Side-chain replacements in a nanobody against an ABM domain-containing protein

The starting design is a nanobody (VHH) modelled against an ABM domain-containing protein from Pseudomonadaceae. Nothing here is measured by experiment: structures and binding outcomes alike are computed predictions. Residues are numbered sequentially along each chain, not by an antibody scheme.

Target: MQYAEEIHTAIRFAFDPERRQALLEGLAPRLAACLASHQGLLESSLEVGTDGDWLVQRSRWRSPQAAHQALGDGSCGAQLLGEAIWRYGARSVWFE

Starting design: QVQLQESGGGLVQAGGSLRLSCAASGRTSSIDGMGWFRQAPGKEREFVAAIDWSSGSTKYVDSVKGRFTISRDNSKNTVYLEMNSLKPEDTAVYYCGAKTLDILSPFKGYLEIYWGQGTQVTVSS

This is the structural model for those sequences.
Amino acid sequence: MQYAEEIHTAIRFAFDPERRQALLEGLAPRLAACLASHQGLLESSLEVGTDGDWLVQRSRWRSPQAAHQALGDGSCGAQLLGEAIWRYGARSVWFE
Amino acid sequence: QVQLQESGGGLVQAGGSLRLSCAASGRTSSIDGMGWFRQAPGKEREFVAAIDWSSGSTKYVDSVKGRFTISRDNSKNTVYLEMNSLKPEDTAVYYCGAKTLDILSPFKGYLEIYWGQGTQVTVSS
């Protein structure tokens, strides 16, 4: 780690198998673009469940403030987490 | 836990109108938004409309824009879908959904959707 106060975030999406394509092809690219538009993002990767029932977007940020700009209230990240439910059909989203 | 009860479905001729209602009960204080999905036989469930509980901001799938209106009761915990200019392709089971948000700490939380049992809408040509 190069910076004091770097923070890791994880966003886990759970869904039924029939929604997998919508989340991978629709949601995931938009989330990646949203996160990448923030200068505080250091690293991000998408892990896909081998059984197809979940995705995890793992990110490393320069600071908690940088993560908040991307994922906090009013951000593109927060909007996309809601859209995971409404538009893309996820059953739940866990973030930490 | 949130329970949802839909009502207002039925049979209508093309060009007609219906109004769906959905009342939420249980742990309603965590509701972050409510909306409607639909599923036609042999098809995947598709998003129709949603309303943000705090702001009242609405979203619609393109195919219903201008024809359907989502709204909420001022007494809260009830959402409506006013469906006008109905077409045979609107035939489906309509499900109410309630999205809950639980914030556990900064950057830690959980979103979950709860579903009603569905109400049938059939639009005849």
């Amino acid at each position: 780690m190069q910076y004091a106060e770097e923070i890791h975030t994880a966003i886990r999406f759970a869904f039924d198998p029939e929604r997998r394509q919508a989340l991978l092809e629709g949601l995931a690219p938009r989330l990646a673009a949203c996160l990448a538009s923030h200068q505080g993002l250091l690293e991000s990767s998408l892990e896909v469940g081998t059984d197809g029932d979940w995705l995890v977007q793992r990110s490393r940020w320069r600071s908690p403030q940088a993560a908040h700009q991307a994922l906090g209230d009013g951000s593109c990240g927060a909007q996309l987490l809601g859209e995971a439910i409404w538009r893309y059909g996820a059953r739940s989203v866990w973030f930490e | 836990q949130v329970q949802l009860q839909e009502s207002g479905g039925g049979l209508v001729q093309a060009g007609g109108s219906l109004r769906l209602s959905c009342a939420a009960s249980g742990r309603t204080s965590s509701i972050d938004g409510m909306g409607w999905f639909r599923q036609a036989p042999g098809k995947e469930r598709e998003f129709v409309a949603a309303i943000d509980w705090s702001s009242g901001s609405t979203k619609y799938v393109d195919s219903v824009k201008g024809r359907f209106t989502i709204s909420r009761d001022n007494s809260k915990n009830t959402v409506y879908l006013e469906m006008n200019s109905l077409k045979p392709e609107d035939t489906a089971v309509y499900y109410c959904g309630a999205k809950t948000l639980d914030i556990l700490s900064p950057f830690k939380g959980y979103l979950e959707i709860y579903w009603g049992q569905g109400t049938q809408v059939t639009v005849s040509s």

The binder's CDR3 runs along a target strand, with Gly109, Leu111 and Ile113 making backbone hydrogen bonds to target Phe95, Val93 and Arg91, respectively. Beside that strand, target Trp86 projects from a helix into binder Phe37, Phe47, Ala50, Lys99 and Ile113. Binder Glu44 and Lys59 form salt bridges with target Arg19 and Glu83. Each trial makes a pair of replacements in the binder, applied to the running best.

Trial 1. In CDR3, arginine goes in place of Leu101, which packs on target Phe95, and tryptophan in place of Glu112, which lies against target Ser92. With both in place, the binder is predicted to fall far short of the starting design. No reliable pose emerges. A charge beside the phenyl ring or excess bulk beside the strand could be responsible.

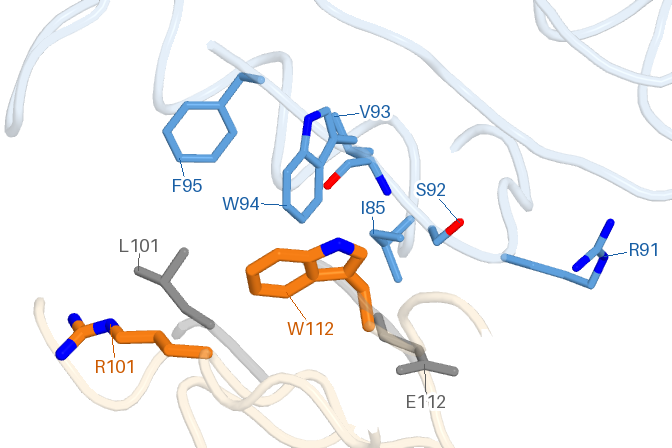
Arg101 and Trp112 overlaid on the earlier pose near target Ser92 and Phe95, with old side chains gray, new ones orange and target residues blue. These views use one predicted model apiece and draw its polar contacts as dashes; the text counts only contacts that most of the models share.

Trial 2. CDR3 takes glutamate in place of Pro106, which has no steady target contact, and leucine in place of Phe107. The phenylalanine touches target Ile7, Pro64, Ala67 and His68, and its backbone bonds to target Glu96. Relative to the running best, the pair makes a better predicted binder, and both are carried forward. Leu107 rests on target Ala67, His68 and Leu71, giving up the other contacts, while Glu106 grazes His68. Leucine may fit this helix better, or removing proline may relax the loop.

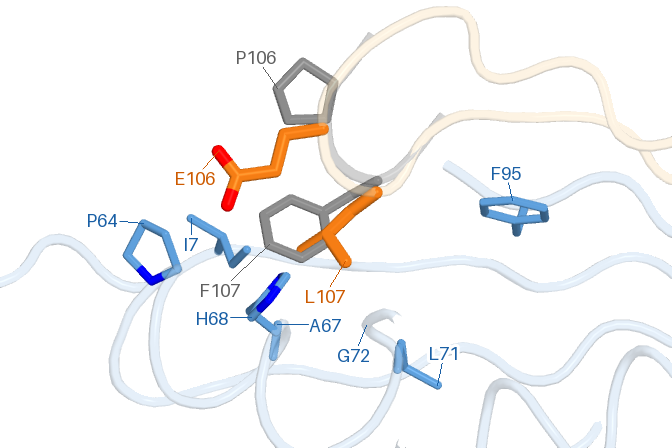
Glu106 and Leu107 with target Ala67, His68 and Leu71.

Trial 3. Leucine goes in place of Gly33, a CDR1 residue at the fringe of target Trp86, and methionine in place of CDR3 Tyr110, which lies across target Ser92 and Trp94. With these applied, predicted binding is sharply reduced. The complex has no dependable pose to inspect, though a flexible methionine may cover the strand less well than a flat ring.

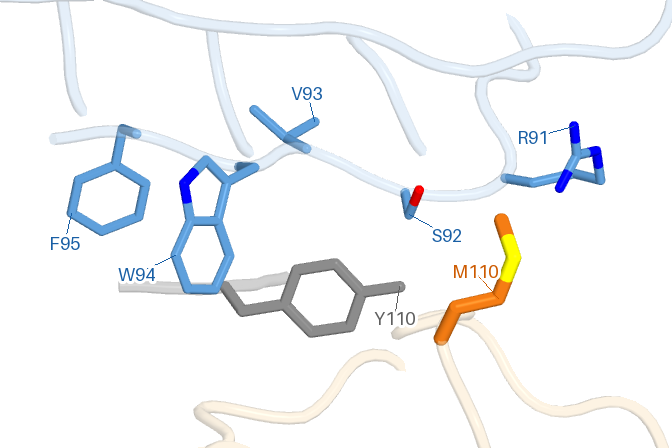
Met110 superimposed on the earlier pose beside target Ser92 and Trp94.

Trial 4. Proline returns in place of Glu106, which skims target His68, along with leucine in place of Tyr110, the cover for target Ser92 and Trp94. Should these be adopted, the target is expected to be held far more weakly. The pose is unresolved. The starting design accommodates Pro106, so suspicion leans toward the loss of tyrosine, although proline now has a different neighbour.

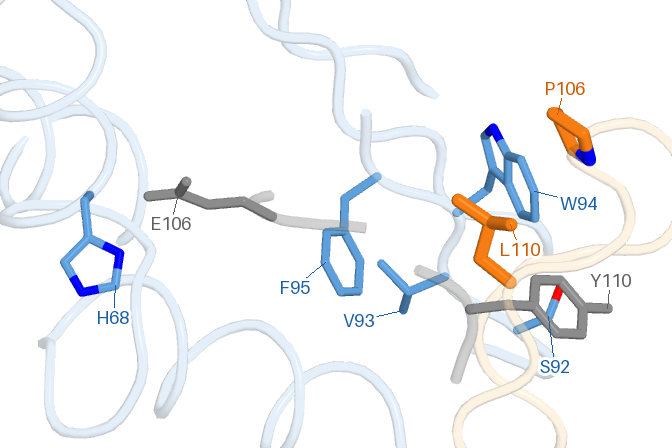
Pro106 and Leu110 laid onto the earlier pose near target His68, Ser92 and Trp94.

Trial 5. The binder receives isoleucine in place of Gly33, just within reach of target Trp86, and threonine in place of Leu107, which contacts target Ala67, His68 and Leu71. With both in place, it appears in the model to underperform the running best badly. No trustworthy arrangement is found. Threonine is shorter and more polar than leucine and may leave that largely nonpolar patch uncovered.

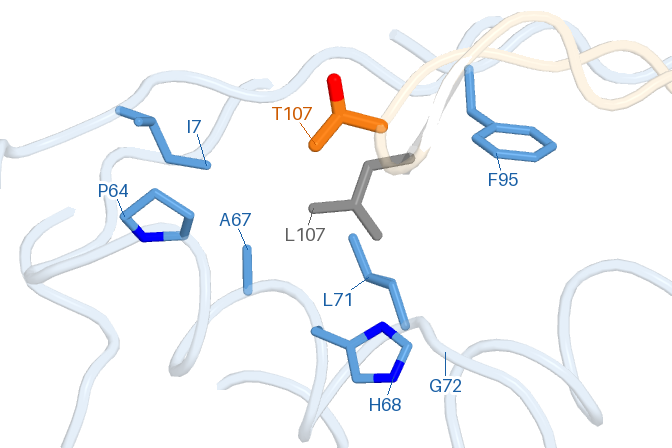
Thr107 with target Ala67, His68 and Leu71.

Trial 6. Serine goes in place of Gly109, backbone-bonded to target Phe95, and phenylalanine in place of Leu111, which packs on target Leu81 and Val93. Relative to the running best, this makes a much poorer predicted binder. Both positions keep their backbone bonds, and Phe111 adds contact with target Gly82. Binder Glu106 gains a hydrogen bond to target His68, and binder Leu107 takes over from Leu101 on target Phe95. The contacts do not explain so large a loss.

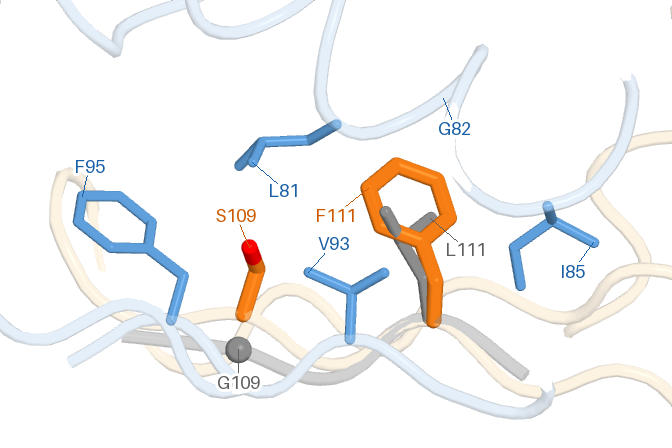
Ser109 and Phe111 among target Leu81, Gly82, Val93 and Phe95.

Trial 7. Arginine goes in place of CDR2 Lys59, now only glancing off target Glu83, and phenylalanine in place of CDR3 Leu104, which leans on target Trp94. With these applied, computed binding drops steeply. The binder finds no convincing pose. Arginine preserves the charge, so the rigid ring beside Trp94 is a plausible cause, but the two are not separated.

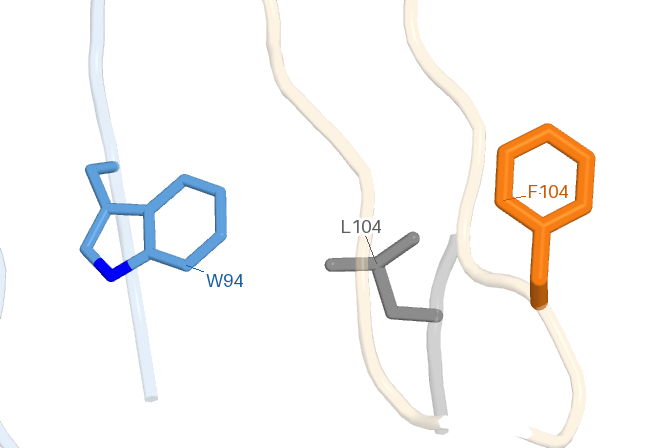
Phe104 overlaid on the earlier pose beside target Trp94.

Trial 8. Serine goes in place of Gly97, at the base of CDR3 and marginally touching target Trp86, and threonine in place of Leu107, seated on target Ala67, His68 and Leu71. Should the pair be adopted, the predicted hold on the target is much weaker. The placement is uncertain. Thr107 has now fared poorly with different partners, which suggests that this helix prefers a larger nonpolar side chain.

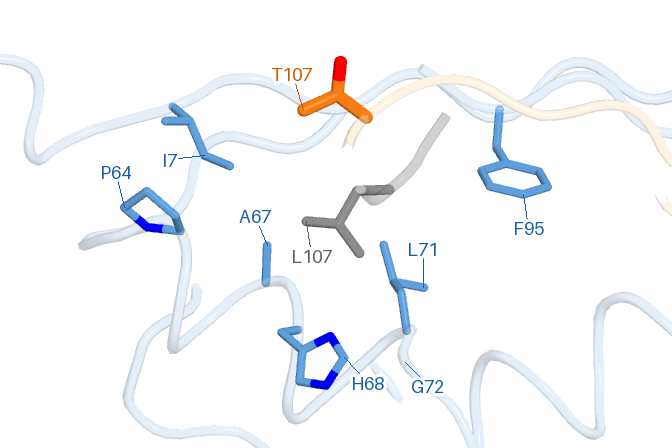
Thr107 facing target Ala67, His68 and Leu71.

Trial 9. CDR3 takes asparagine in place of Lys108, which lies against target Glu96, and phenylalanine in place of Tyr110, over target Ser92 and Trp94. With both in place, the binder is predicted to trail the running best by a wide margin. There is no settled pose. Losing a positive charge beside the glutamate may matter, as may losing the tyrosine hydroxyl.

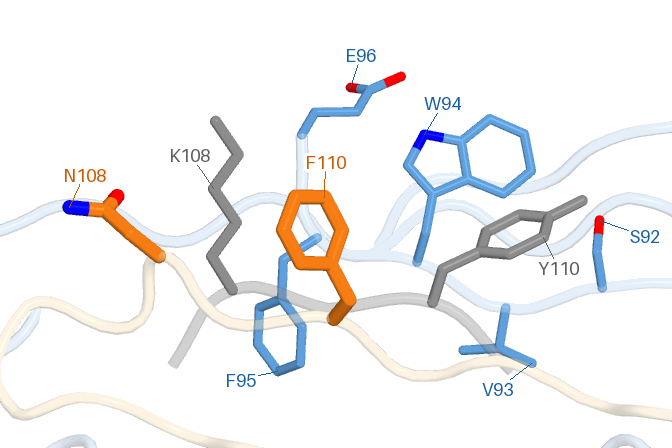
Asn108 and Phe110 with target Ser92, Trp94 and Glu96.

Trial 10. Leucine goes in place of Gly109 and tyrosine in place of Leu111. The old residues pair with the backbone of target Phe95 and Val93, and Leu111 also touches target Leu81. Relative to the running best, the result is a far poorer binder in the prediction, with no credible pose. As in trial 6, both positions grow, which may crowd the paired strands.

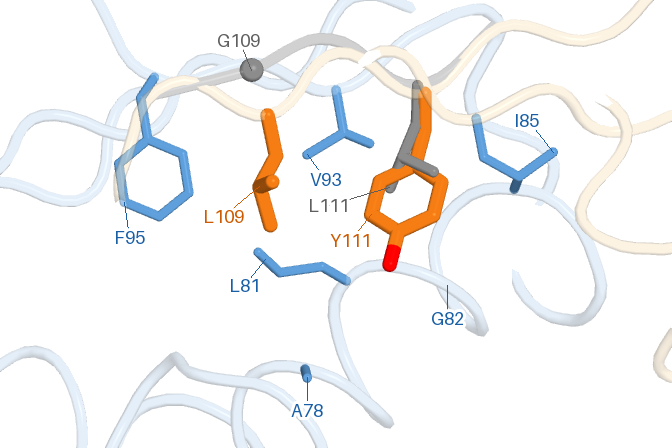
Leu109 and Tyr111 near target Leu81, Val93 and Phe95.

Trial 11. Isoleucine goes in place of Tyr110, which spans target Ser92 and Trp94, and phenylalanine in place of Leu111, set between target Leu81 and Val93. With these applied, modelled binding is greatly reduced. Phe111 keeps the old contacts and adds target Gly82, Ile85 and Phe95. Ile110 retains only target Trp94, and binder Glu112 also leaves target Ser92. The wider reach of Phe111 may reflect crowding, or simply fail to offset the uncovered strand.

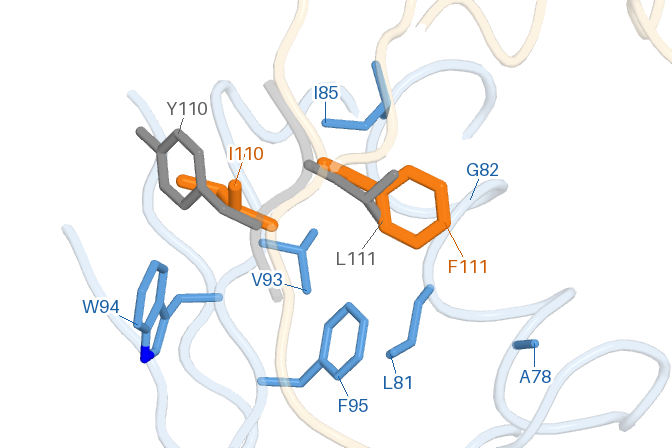
Ile110 and Phe111 with target Leu81, Ile85, Val93, Trp94 and Phe95.

Trial 12. CDR3 takes arginine in place of Lys99, which packs on target Ile85 and Trp86, and lysine in place of Tyr110, resting on target Ser92 and Trp94. Should both be adopted, the target is predicted to be held much more loosely. Arg99 touches only Trp86, and Lys110 only Trp94. Binder Leu104 comes off target Trp94, and Leu107 replaces Leu101 against target Phe95. Removing the ring may unsettle the loop's nonpolar packing, though the effects of the two replacements are entangled.

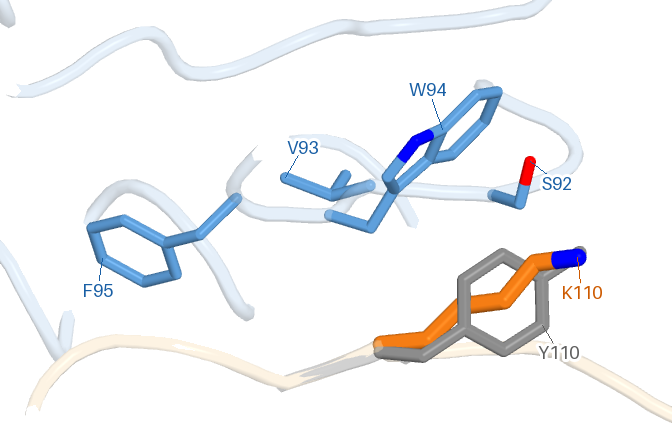
Lys110 beside target Ser92 and Trp94.

Trial 13. Histidine goes in place of Lys99, next to target Ile85 and Trp86, and leucine in place of Tyr110, next to target Ser92 and Trp94. With the pair in place, the binder appears by computation to underperform the running best heavily. His99 keeps both contacts, whereas Leu110 loses Ser92. Isoleucine and lysine lose it too, suggesting that an aromatic ring spans this stretch better.

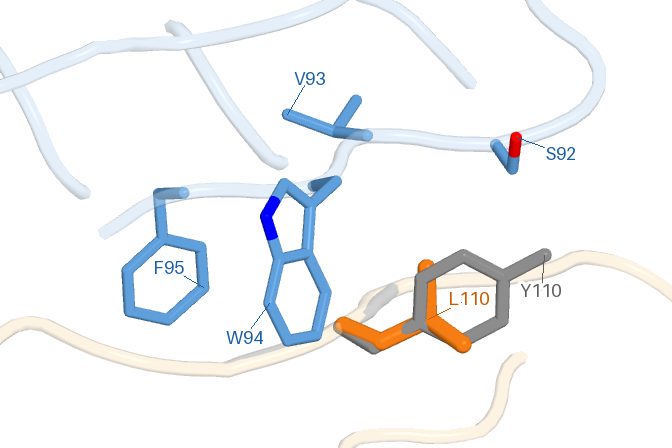
Leu110 with target Ser92 and Trp94.

Trial 14. CDR1 takes methionine in place of Gly33 and valine in place of Gly35, both in faint contact with target Trp86. Relative to the running best, these make a much worse predicted binder. No reliable pose is obtained. Adding two side chains may intrude on the space that the tryptophan occupies.

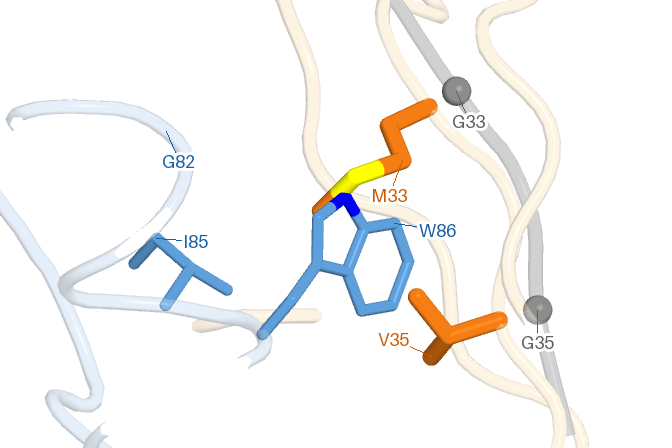
Met33 and Val35 set onto the earlier pose near target Gly82, Ile85 and Trp86.

Trial 15. In CDR3, leucine goes in place of Ile103, which brushes target Phe95, and aspartate in place of Glu112, which contacts target Ser92. With these applied, binding is expected to be severely reduced. The pose is undetermined, so contacts cannot say why such conservative replacements cost so much. Aspartate's low preference for strands is one possibility.

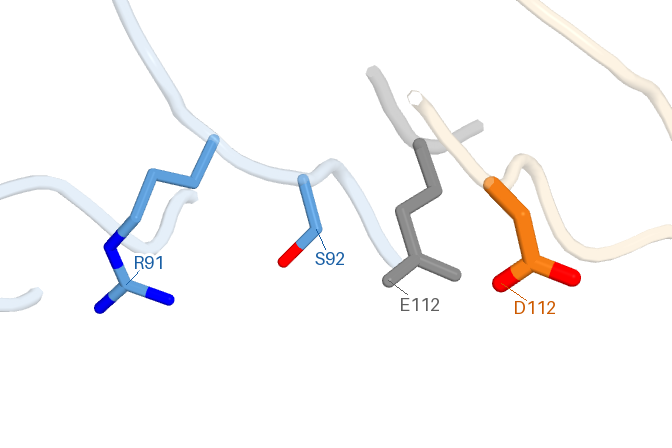
Asp112 superimposed on the earlier pose near target Arg91 and Ser92.

Trial 16. Phenylalanine goes in place of Gly97, at the edge of target Trp86, and arginine in place of Glu106, lightly touching target His68. Should these be adopted, the modelled grip on the target is far weaker. No dependable complex forms. Serine at 97 also accompanied a large loss, so space there may be tight, but the charge reversal at 106 could contribute.

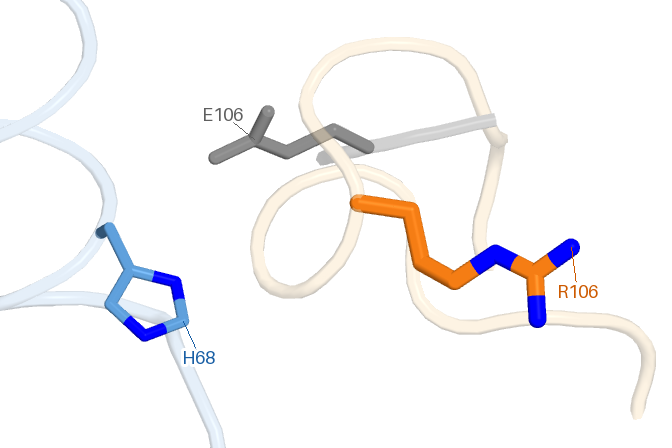
Arg106 with target His68.

Trial 17. Asparagine goes in place of CDR1 Ser30, which has no lasting target contact, and arginine in place of Lys99, which lies on target Ile85 and Trp86. With both in place, the binder is predicted to outbind the running best, and both are carried forward. Asn30 stays clear of the target. Arg99 keeps the lysine's contacts, packs on target Gly82 and hydrogen-bonds to its backbone. That bond is a likely source of the gain, though Asn30 may act indirectly. Arg99 lacks it in trial 12, so its benefit may depend on Tyr110 holding the loop in position.

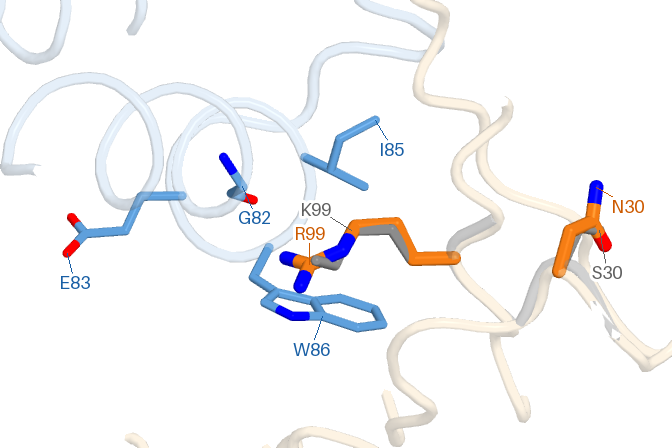
Asn30 and Arg99, with target Gly82, Ile85 and Trp86.

Trial 18. Arginine goes in place of Gly33, on the margin of target Trp86, and phenylalanine in place of Tyr110, across target Ser92 and Trp94. Relative to the running best, the pair makes a poorer predicted binder, though the loss is not drastic. Arg33 packs on Trp86, Phe110 covers target Ser92, Val93 and Trp94, and binder Lys108 gains Trp94. These added contacts do not account for the decline. They do show that a long side chain can fit at 33, and keeping a ring at 110 may limit the damage.

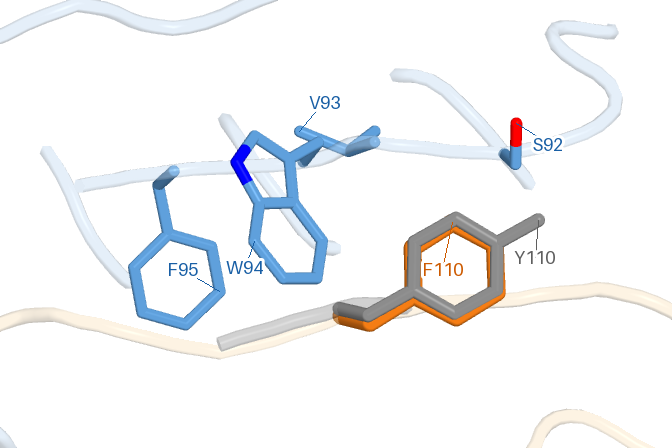
Phe110 over target Ser92, Val93 and Trp94.

Trial 19. Aspartate goes in place of CDR1 Ser29 and glycine in place of CDR2 Ser55, neither of which touches the target consistently. With these applied, predicted binding is enhanced, and both are kept. The new residues also stay off the target, while framework Phe47 gains contact with target Arg87. Any effect is probably indirect, perhaps through loop shape or overall charge.

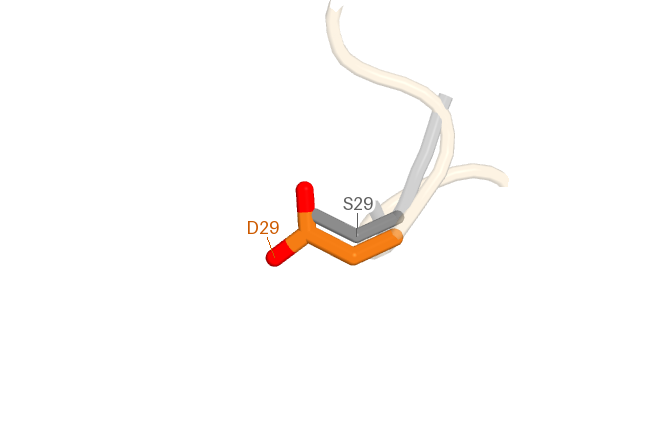
Asp29, with no target residue close enough to be drawn.

The overall best is the design from trial 19, carrying Asp29, Asn30, Gly55, Arg99, Glu106 and Leu107. It is predicted to bind far better than the starting design, and its interface is modelled with confidence.

Final design: QVQLQESGGGLVQAGGSLRLSCAASGRTDNIDGMGWFRQAPGKEREFVAAIDWSGGSTKYVDSVKGRFTISRDNSKNTVYLEMNSLKPEDTAVYYCGARTLDILSELKGYLEIYWGQGTQVTVSS

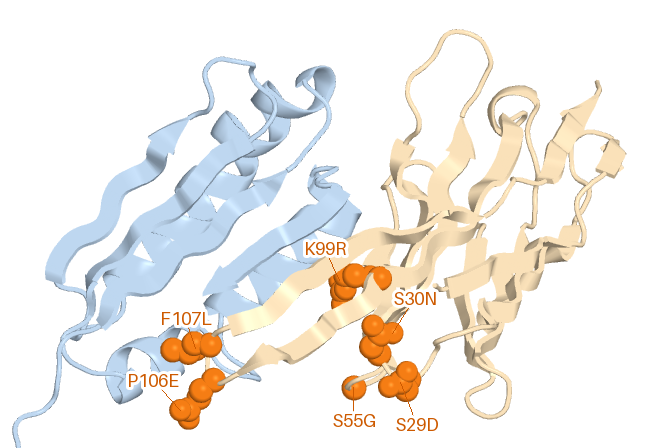
The whole final complex, with the target pale blue, the binder pale orange and the side chains that differ from the start as orange spheres.

The predictions favor a binder that pairs its CDR3 backbone with the target strand through Gly109, Leu111 and Ile113, and surrounds target Trp86 with Phe37, Phe47, Ala50, Ile113 and a hydrogen bond from Asp52. Near that tryptophan they favor arginine at binder position 99, reaching the backbone of target Gly82. Along the strand they favor tyrosine at 110 over target Ser92 and Trp94, with binder Leu101 on Phe95, Leu104 on Trp94 and Lys108 by Glu96. The helix bearing target Ala67, His68 and Leu71 suits leucine at binder position 107, beside a Glu106 that hydrogen-bonds to His68 in the final model. Binder Glu44 keeps its salt bridge to target Arg19.

The predictions disfavor replacing binder Tyr110, putting aromatic rings at 111 or threonine at 107, and adding side chains at glycines 33, 35, 97 and 109. Because all replacements come in pairs, these are patterns rather than isolated effects. Extra contacts alone do not ensure better predicted binding, and the gains all leave the strand-pairing residues from 109 to 113 unchanged.